The target is a CRP-like cAMP-binding protein from Actinomycetospora.

Target sequence: MTMTAPDRVEQGARAALRHCPQLRSLDPATVDALARAATVRRYAAGEAVFRAGDAGDAMFVLLHGSVVSRLTSSAGDVVDLGAAAVGHGFGYFELLDPGPRTEDAVAVRDSSVLVLPATAVRRALQTNPATLLALAGDLVRIVRLSNRARAGRTFHPVPRRVAGLLLELEHHGDRVDFGGPQTLLAQRLGIARQTLNTALRALAERGLIRLHPGGRGATIDRPALVAYAAGSR

Starting design, an 81-residue minibinder: MSRNEKVIKEAKEIYELGIKVLGNSKDKKIQKLLKDLKESIEKYENSELSEEEIEKLLSQIEDLEFKVFVAMLQKDREENR

Predicted structure:
Amino acid sequence: MTMTAPDRVEQGARAALRHCPQLRSLDPATVDALARAATVRRYAAGEAVFRAGDAGDAMFVLLHGSVVSRLTSSAGDVVDLGAAAVGHGFGYFELLDPGPRTEDAVAVRDSSVLVLPATAVRRALQTNPATLLALAGDLVRIVRLSNRARAGRTFHPVPRRVAGLLLELEHHGDRVDFGGPQTLLAQRLGIARQTLNTALRALAERGLIRLHPGGRGATIDRPALVAYAAGSR
Amino acid sequence: MSRNEKVIKEAKEIYELGIKVLGNSKDKKIQKLLKDLKESIEKYENSELSEEEIEKLLSQIEDLEFKVFVAMLQKDREENR
């Protein structure tokens, strides 16, 4: 008997559900129910799978491509929060903590996702405690990564990162030329100009550098600056 | 048909489909998956499998089924452009 297009999607959805680390522990009857409810959606590069503020009415499995979680400021600045792995589930936070989406999920390449309705997934979780534990474990891992990232920013403050950059710049003896306005240095570090200026002044107050008039260079105490950048000072 | 024989049969069926759909793939991970499944089939055919060995073989089957599904979605997309 020749399979129809809907039959191929349902069979492929079963394969995706059994492959997905978060969902592979679902019992067979639940897999069948989810596969029947599932659809496939395609997104071009740059399209959002969902936006912050949208209803959390589905969970997704990334089939192909690349989807990133993203925050965008009112000024248009973008921060990527992490990427979904191919074959893994994403967009399940609102199934566990109901409310509107808190971030964007954006295709950064042409992508395909399996769409699982929230109602079907919630029912699945009520009858499959191993799957609920898998989602909780995934959240714990995300929290741990976030904590390590926050600890890294705390232990490597901006002045130490600036010190490291100054040691890499072109120099004549103890004199360092910024190679342009401070705005370019700030861009290389991913910080605001004002933040860079504050850090440069902190280094100067510590006696590690002497800023030149005009703000285009500095004289450095190289041994002291190396020790400071390494965290031993 | 025993459980072992059913799993081996499923492995052979998905292997043949995988070769048909993915045999010419330049992706080294796909080629390794095909190779590893073939080796598992040859090793376990006519053998009693431990529960651990059955789980490994089922995982290989599921991984290849997923790759085949994705490949078929890609073909449908190309034909509809």
């Amino acid at each position: 008997m020749t399979m129809t297009a809907p039959d191929r999607v349902e069979q492929g959805a079963r394969a995706a559900l059994r492959h997905c680390p978060q969902l592979r522990s679902l019992d067979p009857a639940t897999v069948d129910a989810l596969a029947r409810a599932a659809t496939v959606r395609r997104y071009a590069a740059g399209e959002a799978v969902f936006r912050a503020g949208d209803a959390g009415d589905a969970m997704f499995v990334l089939l192909h491509g690349s989807v990133v979680s993203r925050l965008t400021s009112s000024a248009g600045d973008v921060v990527d929060l992490g990427a979904a792995a191919v074959g893994h589930g994403f967009g399940y936070f609102e199934l566990l903590d109901p409310g509107p989406r808190t971030e964007d999920a954006v295709a950064v390449r042409d992508s395909s996702v399996l769409v699982l309705p929230a109602t079907a997934v919630r029912r699945a979780l009520q009858t499959n405690p191993a799957t609920l534990l898998a989602l909780a474990g995934d959240l714990v891992r995300i929290v741990r990564l976030s904590n390590r990232a926050r600890a890294g920013r705390t232990f490597h403050p901006v002045p130490r990162r600036v010190a490291g950059l100054l040691l890499e710049l072109e120099h004549h003896g103890d004199r360092v030329d910024f190679g342009g306005p401070q705005t370019l240095l700030a861009q290389r570090l991913g910080i605001a100009r004002q933040t860079l200026n504050t850090a440069l002044r902190a280094l100067a107050e510590r006696g590690l550098i002497r800023l030149h008039p005009g703000g285009r260079g500095a004289t450095i105490d190289r041994p002291a600056l190396v020790a400071y950048a390494a965290g031993s000072r | 048909m025993s459980r072992n024989e059913k799993v081996i049969k499923e492995a052979k069926e998905i292997y043949e489909l995988g070769i048909k759909v993915l045999g010419n793939s330049k992706d080294k991970k796909i080629q390794k998956l095909l190779k590893d499944l073939k080796e598992s089939i040859e090793k376990y055919e006519n053998s009693e499998l431990s529960e651990e060995e059955i789980e490994k073989l089922l995982s290989q089957i599921e991984d290849l089924e997923f790759k085949v599904f994705v490949a078929m979605l890609q073909k449908d997309r190309e034909e509809n452009r």

The site spans a helical stretch of the target, from Arg8 to His19, and neighbouring strands that carry Val40, Arg42, Leu63 and His64. The binder's third helix lies across it, placing Phe66, Phe69, Val70 and Leu73 on a largely nonpolar patch bordered by arginines. All structures and outcomes here are computed, so each verdict reflects a prediction and no measured affinity.

Each mutant is built from, and compared with, the best design so far, called the working design. Mutations are always in the binder, and target residues are marked as such.

## Mutant 1: I14E, V70I

Ile14, in helix 1, has no steady contact with the target, while Val70, in helix 3, rests against target Leu63 and His64. My read on this pair is a predicted loss in affinity. The mutant cannot be placed reliably on the target, so contacts cannot show which mutation is responsible.

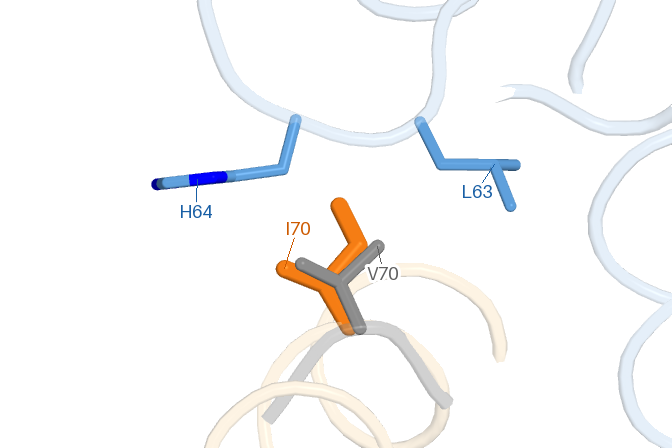
V70I beside target Leu63 and His64, with the old side chain in gray, the new one in orange and target residues in blue. Here and below, any dashes link polar atoms that lie close in one sampled model; the text follows the consensus of the predictions, so the two can differ.

## Mutant 2: E65D, F66W, R77K

In helix 3, Glu65 grazes target Ala15, Phe66 sits among target Ala16, His19, Leu63, Val86 and Gly87, and Arg77 pairs with target Asp110 close to target Arg42. This mutant is predicted to bind much worse. No dependable binding mode emerges. Tryptophan may be too large for the pocket, though it is not tested alone.

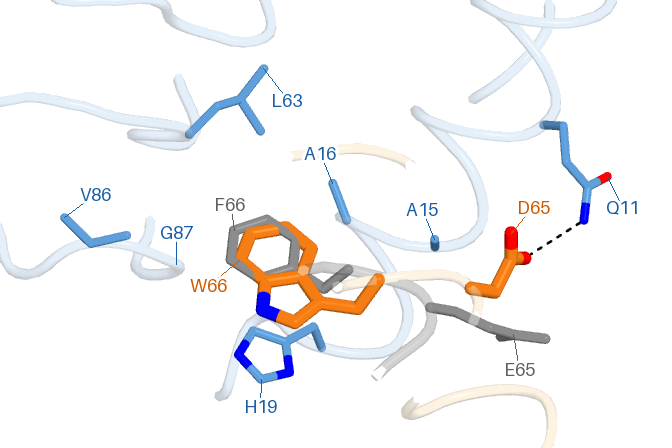
F66W and E65D with target Ala15, Ala16, His19, Leu63 and Val86.

## Mutant 3: F66V, L73S

Phe66 fills that same pocket, while Leu73 lies on target Val40 and makes a backbone hydrogen bond to target Arg42. After these mutations, the binder is expected to hold on far more loosely than the working design does. Its placement is uncertain, but shrinking both side chains plausibly removes much of the buried nonpolar surface.

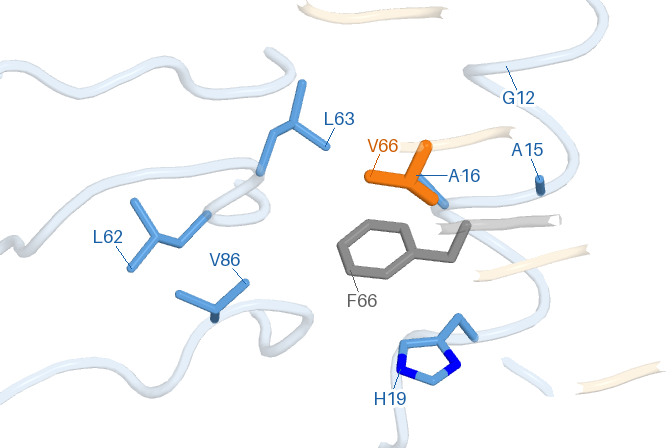
F66V with target Ala16, His19, Leu63 and Val86.

## Mutant 4: N4K, E62Y, F66Y, Q74S

Asn4, in helix 1, has no steady partner. In helix 3, Glu62 leans on target Arg18, Phe66 occupies its pocket, and Gln74 hydrogen-bonds to target His64. With these changes, the modelled interaction is disfavoured.

Lys4 stays free, Tyr62 still meets target Arg18, and Ser74 hardly reaches target His64. Tyr66 touches target Ala15, Ala16 and His19 but loses target Leu63, Val86 and Gly87, perhaps because its hydroxyl is costly to bury. Asp63 also loses its hydrogen bond to target His19, and Leu73 leaves target Val40.

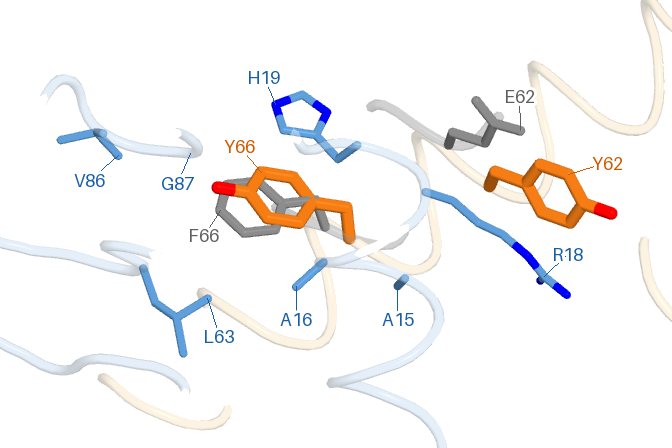
F66Y and E62Y with target Ala16, Arg18, His19 and Leu63.

## Mutant 5: Q74I, R77E

Gln74 lies against target His64 and hydrogen-bonds to it. Arg77 forms a salt bridge with target Asp110 but sits near the like charge of target Arg42. As far as predicted binding goes, the pair is beneficial, and this mutant becomes the working design.

Ile74 keeps the packing against target His64. Glu77 lies along target Arg42 and hydrogen-bonds to target His64 and Ser112. Reversing the charge probably relieves repulsion, even though binder Arg81 now approaches target Arg42, but the two mutations' shares cannot be separated.

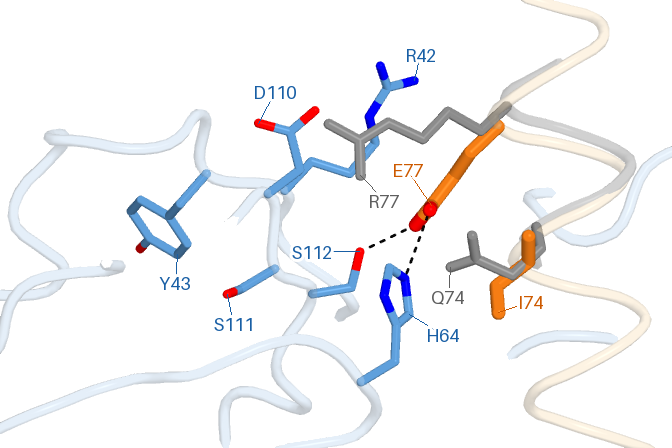
R77E and Q74I with target Arg42, His64, Asp110 and Ser112.

## Mutant 6: E65Q, F66Q, F69Q, D76W

Glu65 brushes target Ala15 and Arg18, Phe66 fills its pocket, Phe69 covers target Met3, Gly12 and Leu63, and Asp76 touches target Met3. I read this set as a large loss in predicted affinity. The complex has no trustworthy arrangement, likely because two polar glutamines cannot replace the aromatic rings at its centre.

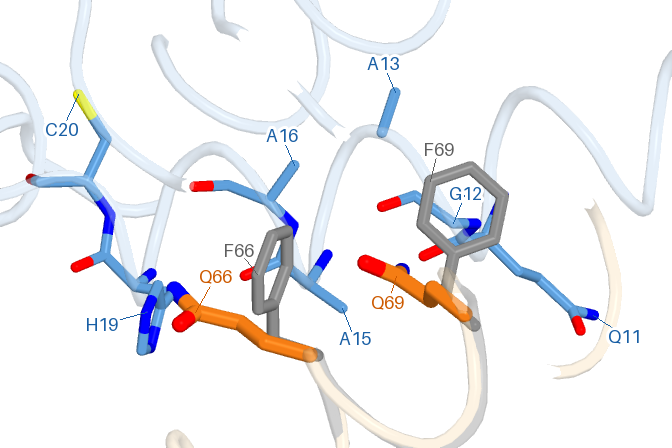
F66Q and F69Q, laid onto the earlier design's pose, with target Gly12, Ala15, Ala16 and His19.

## Mutant 7: V70I, M72D, E77S, N80D

Along helix 3, Val70 skims target Leu63 and His64, Met72 rests on target Met3, Glu77 engages target Arg42, His64 and Ser112, and Asn80 has no steady partner. The mutant is computed to bind much worse.

Ile70 sits more closely on target Leu63 and His64, Asp72 only grazes target Arg8, and Asp80 stays free. Ser77 still touches target Arg42 but makes neither of the glutamate's hydrogen bonds. Losing these and the methionine contact may outweigh the added packing.

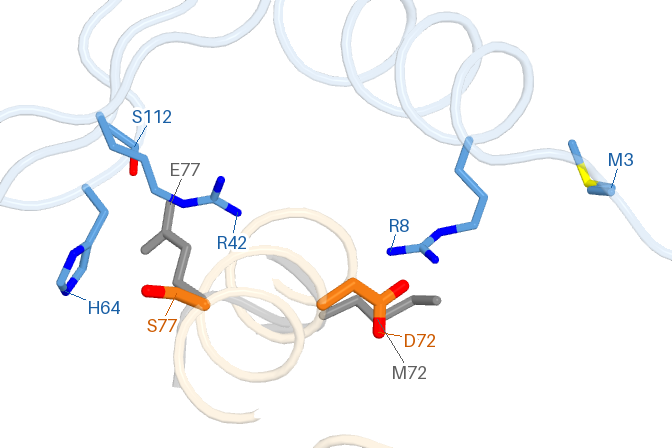
E77S and M72D with target Met3, Arg8, Arg42, His64 and Ser112.

## Mutant 8: K6E, E62P, E65S, K67Q

Lys6, in helix 1, and Lys67, in helix 3, make no lasting contact. Glu62 lies against target Arg18, and Glu65 brushes target Ala15 and Arg18. After these mutations, the binder is predicted to hold on far more tightly, and all four are carried forward.

Pro62 keeps the contact with target Arg18, Ser65 grazes target Ala15, and Gln67 stays free. Although Leu73 leaves target Val40, helix 1 gains contacts: Glu6 meets target Pro28, Val7 meets target Arg18, and Arg3 hydrogen-bonds to the backbone of target Arg24, despite nearing the like charge of target Arg18. This broader interface may explain the gain, which cannot be assigned to one mutation.

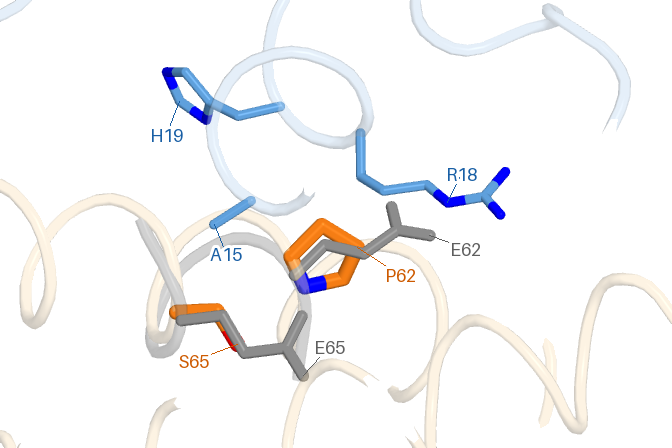
E62P and E65S with target Ala15, Arg18 and His19.

## Mutant 9: D76N, E77A

Both acids form salt bridges with target Arg42. Asp76 also contacts target Thr2 and Met3, and Glu77 hydrogen-bonds to target His64 and Ser112. In this mutant, the interaction is expected to be disfavoured. Asn76 and Ala77 scarcely reach target Arg42, which suggests that the lost salt bridges and hydrogen bonds help secure this end of helix 3.

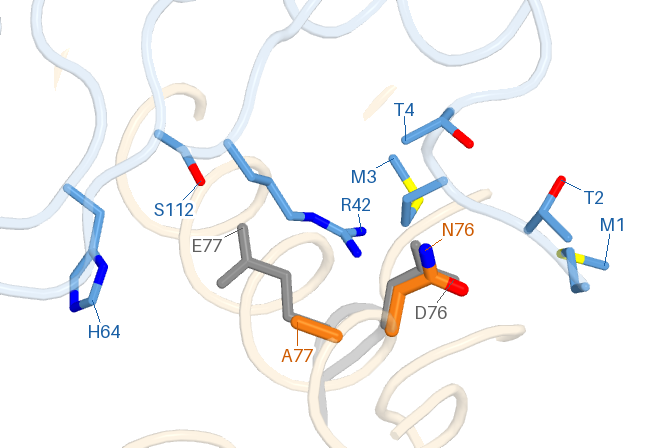
D76N and E77A with target Met3, Arg42, His64 and Ser112.

## Mutant 10: I14Y, P62R

Ile14 now rests on target Gln11, and Pro62 on target Arg18. For predicted binding, the pair is strongly detrimental.

Tyr14 spreads over target Gln11, Gly12 and Ala15, and Leu73 regains target Val40, so extra contact is no guarantee of improvement. Arg62 lies against target Arg18, while Val7 loses that residue. Bringing two positive charges together is a plausible cost, though the tyrosine's bulk could also contribute.

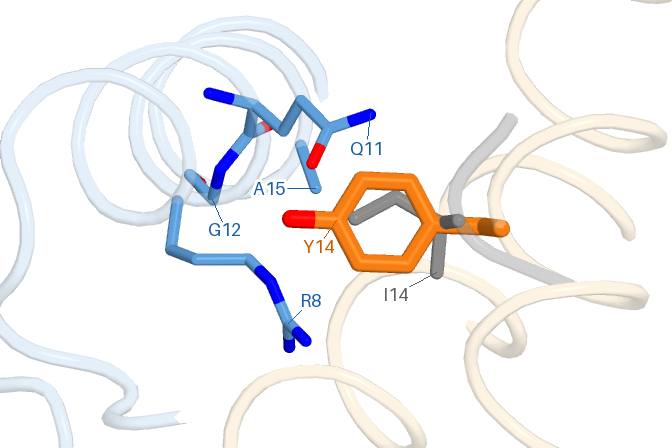
I14Y with target Arg8, Gln11, Gly12 and Ala15.

## Mutant 11: E6L, K20T, M72V, E77W

Glu6 touches target Pro28, Lys20 in helix 1 is free, Met72 touches target Met3, and Glu77 bonds with target Arg42, His64 and Ser112. My read here is a drop in computed affinity.

Leu6 and Thr20 find no partner, and Val72 just reaches target Arg8. Trp77 lies on target Arg42, Ser111 and Ser112 without the polar bonds. Leu73 regains target Val40, but Arg3 and Val7 lose their contacts, so both ends of the interface probably suffer.

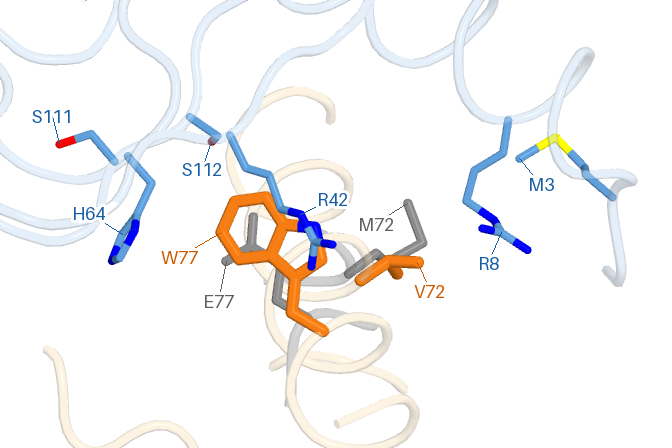
E77W and M72V with target Met3, Arg8, Arg42, His64 and Ser112.

## Mutant 12: E10F, S40A, F66Y, F69D

Glu10, in helix 1, touches target Arg14 and forms a salt bridge with target Arg18. Ser40, in helix 2, has no steady contact, while Phe66 and Phe69 cover the patch around target Leu63. The mutant is modelled as binding far worse. No reliable pose results. Burying a charge at position 69 is a likely penalty, possibly compounded by the changes at 10 and 66.

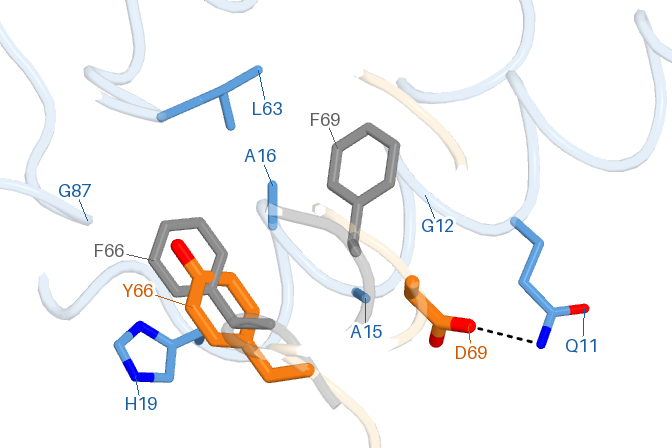
F66Y and F69D with target Gly12, Ala16, His19 and Leu63.

## Mutant 13: R3K, P62Y, M72F

Arg3 bonds to the backbone of target Arg24 near target Arg18, Pro62 touches target Arg18, and Met72 touches target Met3. With these mutations, the binder's predicted hold is looser than the working design's.

Tyr62 stays on target Arg18 and Phe72 meets target Arg8, but Lys3 has no steady partner. Glu6, Val7 and Glu10 lose their packing against target Pro28, Arg18 and Arg14, respectively. Helix 1 seems less well seated, perhaps through lysine's shorter reach or tyrosine's bulk.

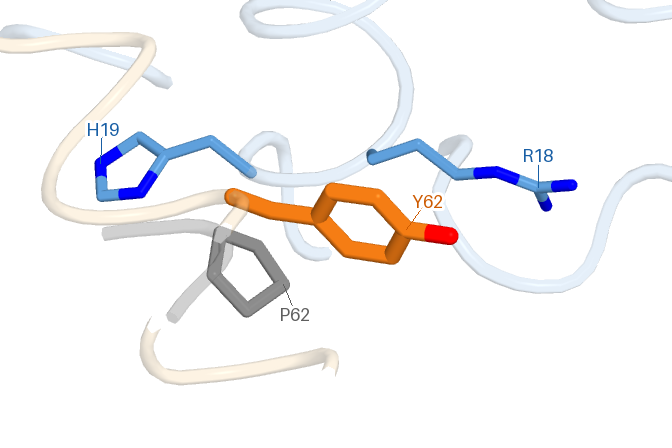
P62Y with target Arg18 and His19.

## Mutant 14: V7D, I14T, M72L, E77Q

Val7 rests on target Arg18, Ile14 on target Gln11 and Met72 on target Met3, while Glu77 bonds with target Arg42, His64 and Ser112. Under these changes, the computed interaction is heavily disfavoured.

Asp7 gains a salt bridge to target Arg18 as Glu10 loses its own, and Arg3 loses its hydrogen bond. Thr14 hydrogen-bonds to target Gln11, Leu72 keeps target Met3, and Gln77 retains only packing against target Arg42. Glu6 also nears the like charge of target Asp32. The new bonds apparently fail to repay these costs.

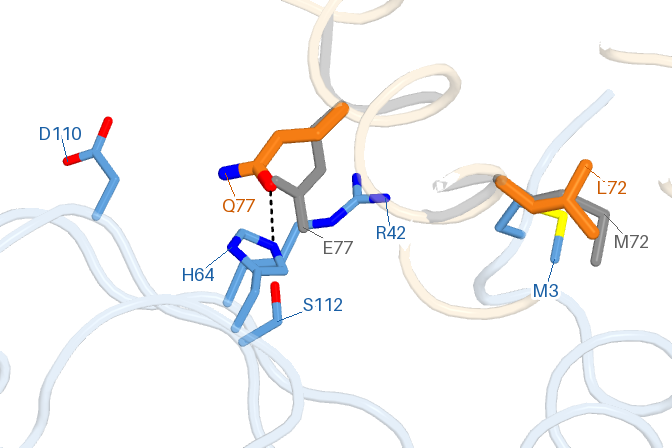
E77Q and M72L with target Met3, Arg42, His64 and Ser112.

## Mutant 15: E10N, F69Y, M72I

Glu10 contacts target Arg14 and pairs with target Arg18, Phe69 covers target Met3, Gly12 and Leu63, and Met72 touches target Met3. In terms of predicted binding, the set is beneficial, and it enters the working design.

Asn10 lies against target Gln11 and Arg14 and hydrogen-bonds to the former's backbone. Tyr69 covers target Gly12, and Ile72 grazes target Arg8. Elsewhere, Arg3, Phe66 and Leu73 gain packing against target Arg18, Ala15 and Val40, respectively, while Glu6 leaves target Pro28 and Asp76 no longer rests on target Met3. The binder may sit better overall, but no mutation is isolated.

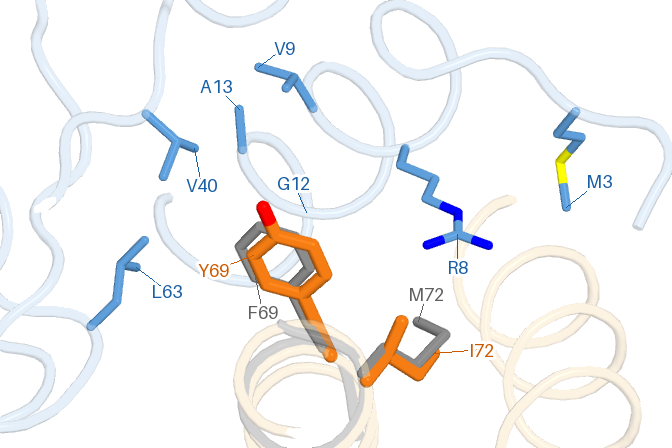
F69Y and M72I with target Met3, Arg8, Gly12, Val40 and Leu63.

## Mutant 16: S2D, I74K, R81K

Ser2, in the opening loop, grazes target Pro28, Ile74 lies on target His64, and the terminal Arg81 pairs with target Asp110. I read the prediction as no real difference in affinity, so the working design stays.

Asp2 and Lys74 keep the old contacts, while Lys81 loses the salt bridge and approaches target Arg42. The hydrocarbon part of Lys74 may stand in for isoleucine, and a salt bridge at the chain's end may be worth little.

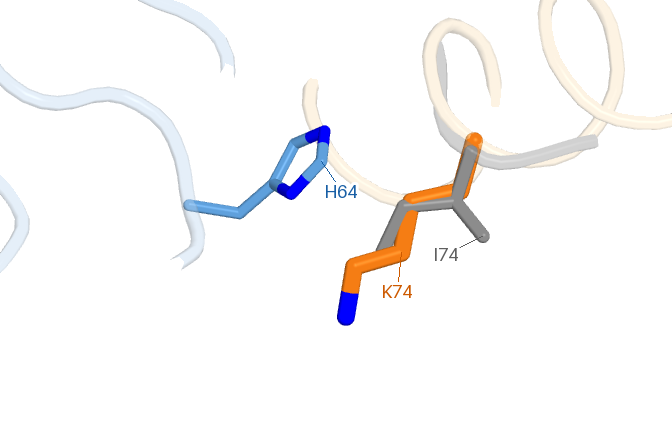
I74K with target His64.

## Mutant 17: N10A, D63S

Asn10 hydrogen-bonds to the backbone of target Gln11, and Asp63, in helix 3, hydrogen-bonds to target His19. This mutant is predicted to bind about equally well and is not carried forward.

Ala10 still touches target Arg14, and Ser63 hardly reaches target His19. Glu6 regains target Pro28 as Phe66 loses target Ala15. Both hydrogen bonds appear dispensable, perhaps because water replaces them easily.

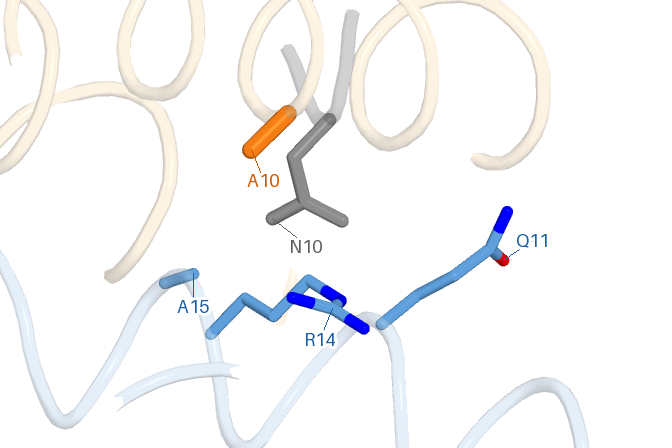
N10A with target Gln11, Arg14 and Ala15.

## Mutant 18: R3W, L17Y, S65F, Y69Q

In helix 1, Arg3 contacts target Arg18 and Arg24, and Leu17 rests on target Arg8. In helix 3, Ser65 grazes target Ala15, and Tyr69 covers target Gly12. After these mutations, the binder is expected to hold on far more loosely. It has no credible placement, so the cause is uncertain: losing the ring at 69 and crowding from three new aromatics are both possible.

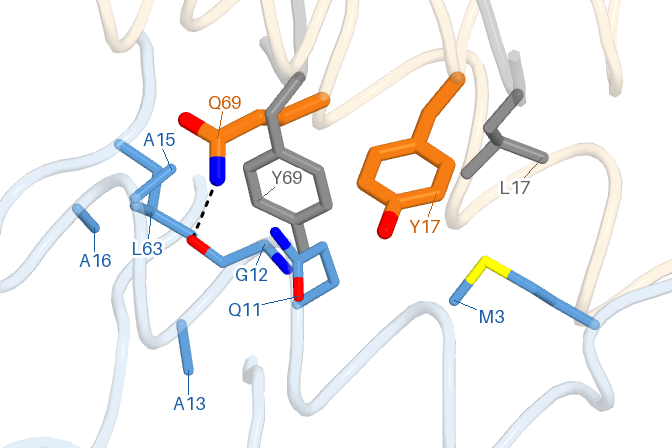
Y69Q and L17Y with target Gln11, Gly12, Ala15 and Leu63.

## The resulting design

The best design overall is mutant 15, which has a confidently modelled interface and is predicted to bind far better than the start. It carries K6E, E10N, E62P, E65S, K67Q, F69Y, M72I, Q74I and R77E.

Final sequence: MSRNEEVIKNAKEIYELGIKVLGNSKDKKIQKLLKDLKESIEKYENSELSEEEIEKLLSQIPDLSFQVYVAILIKDEEENR

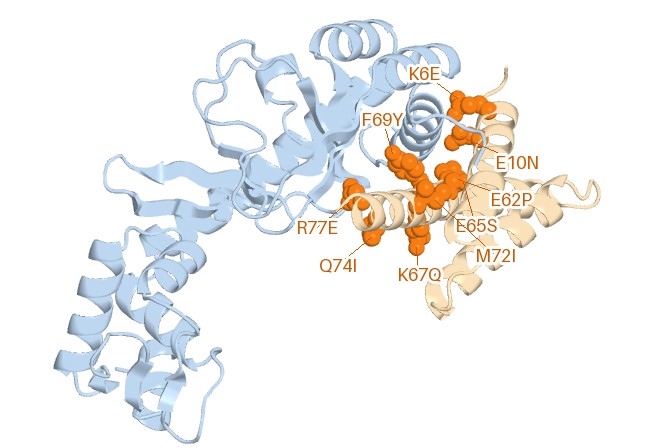
The whole final complex, with the target in pale blue, the binder in pale orange and side chains that differ from the start as orange spheres.

## What this target wants

Every mutant combines changes, so preferences at single positions are inferences. At the centre, the predictions favour phenylalanine at binder position 66, in the pocket around target Ala16, His19 and Leu63, and phenylalanine or tyrosine at 69, over target Gly12. Leu73 extends this nonpolar face, and isoleucine or lysine at 74 can lie against target His64.

At one edge, they favour the acids Asp76 and Glu77 near target Arg8 and Arg42, with the glutamate also bonding to target His64 and Ser112. At the other, they favour a well-seated helix 1, with Arg3 reaching the backbone of target Arg24, and the compact Val7 joining Pro62 of helix 3 against target Arg18. Hydrogen bonds from binder positions 10 and 63 appear optional.

The predictions argue against replacing Phe66, even with another aromatic, putting glutamine or aspartate at 69, giving up the acid at 77, or placing a bulky or positive side chain at 62.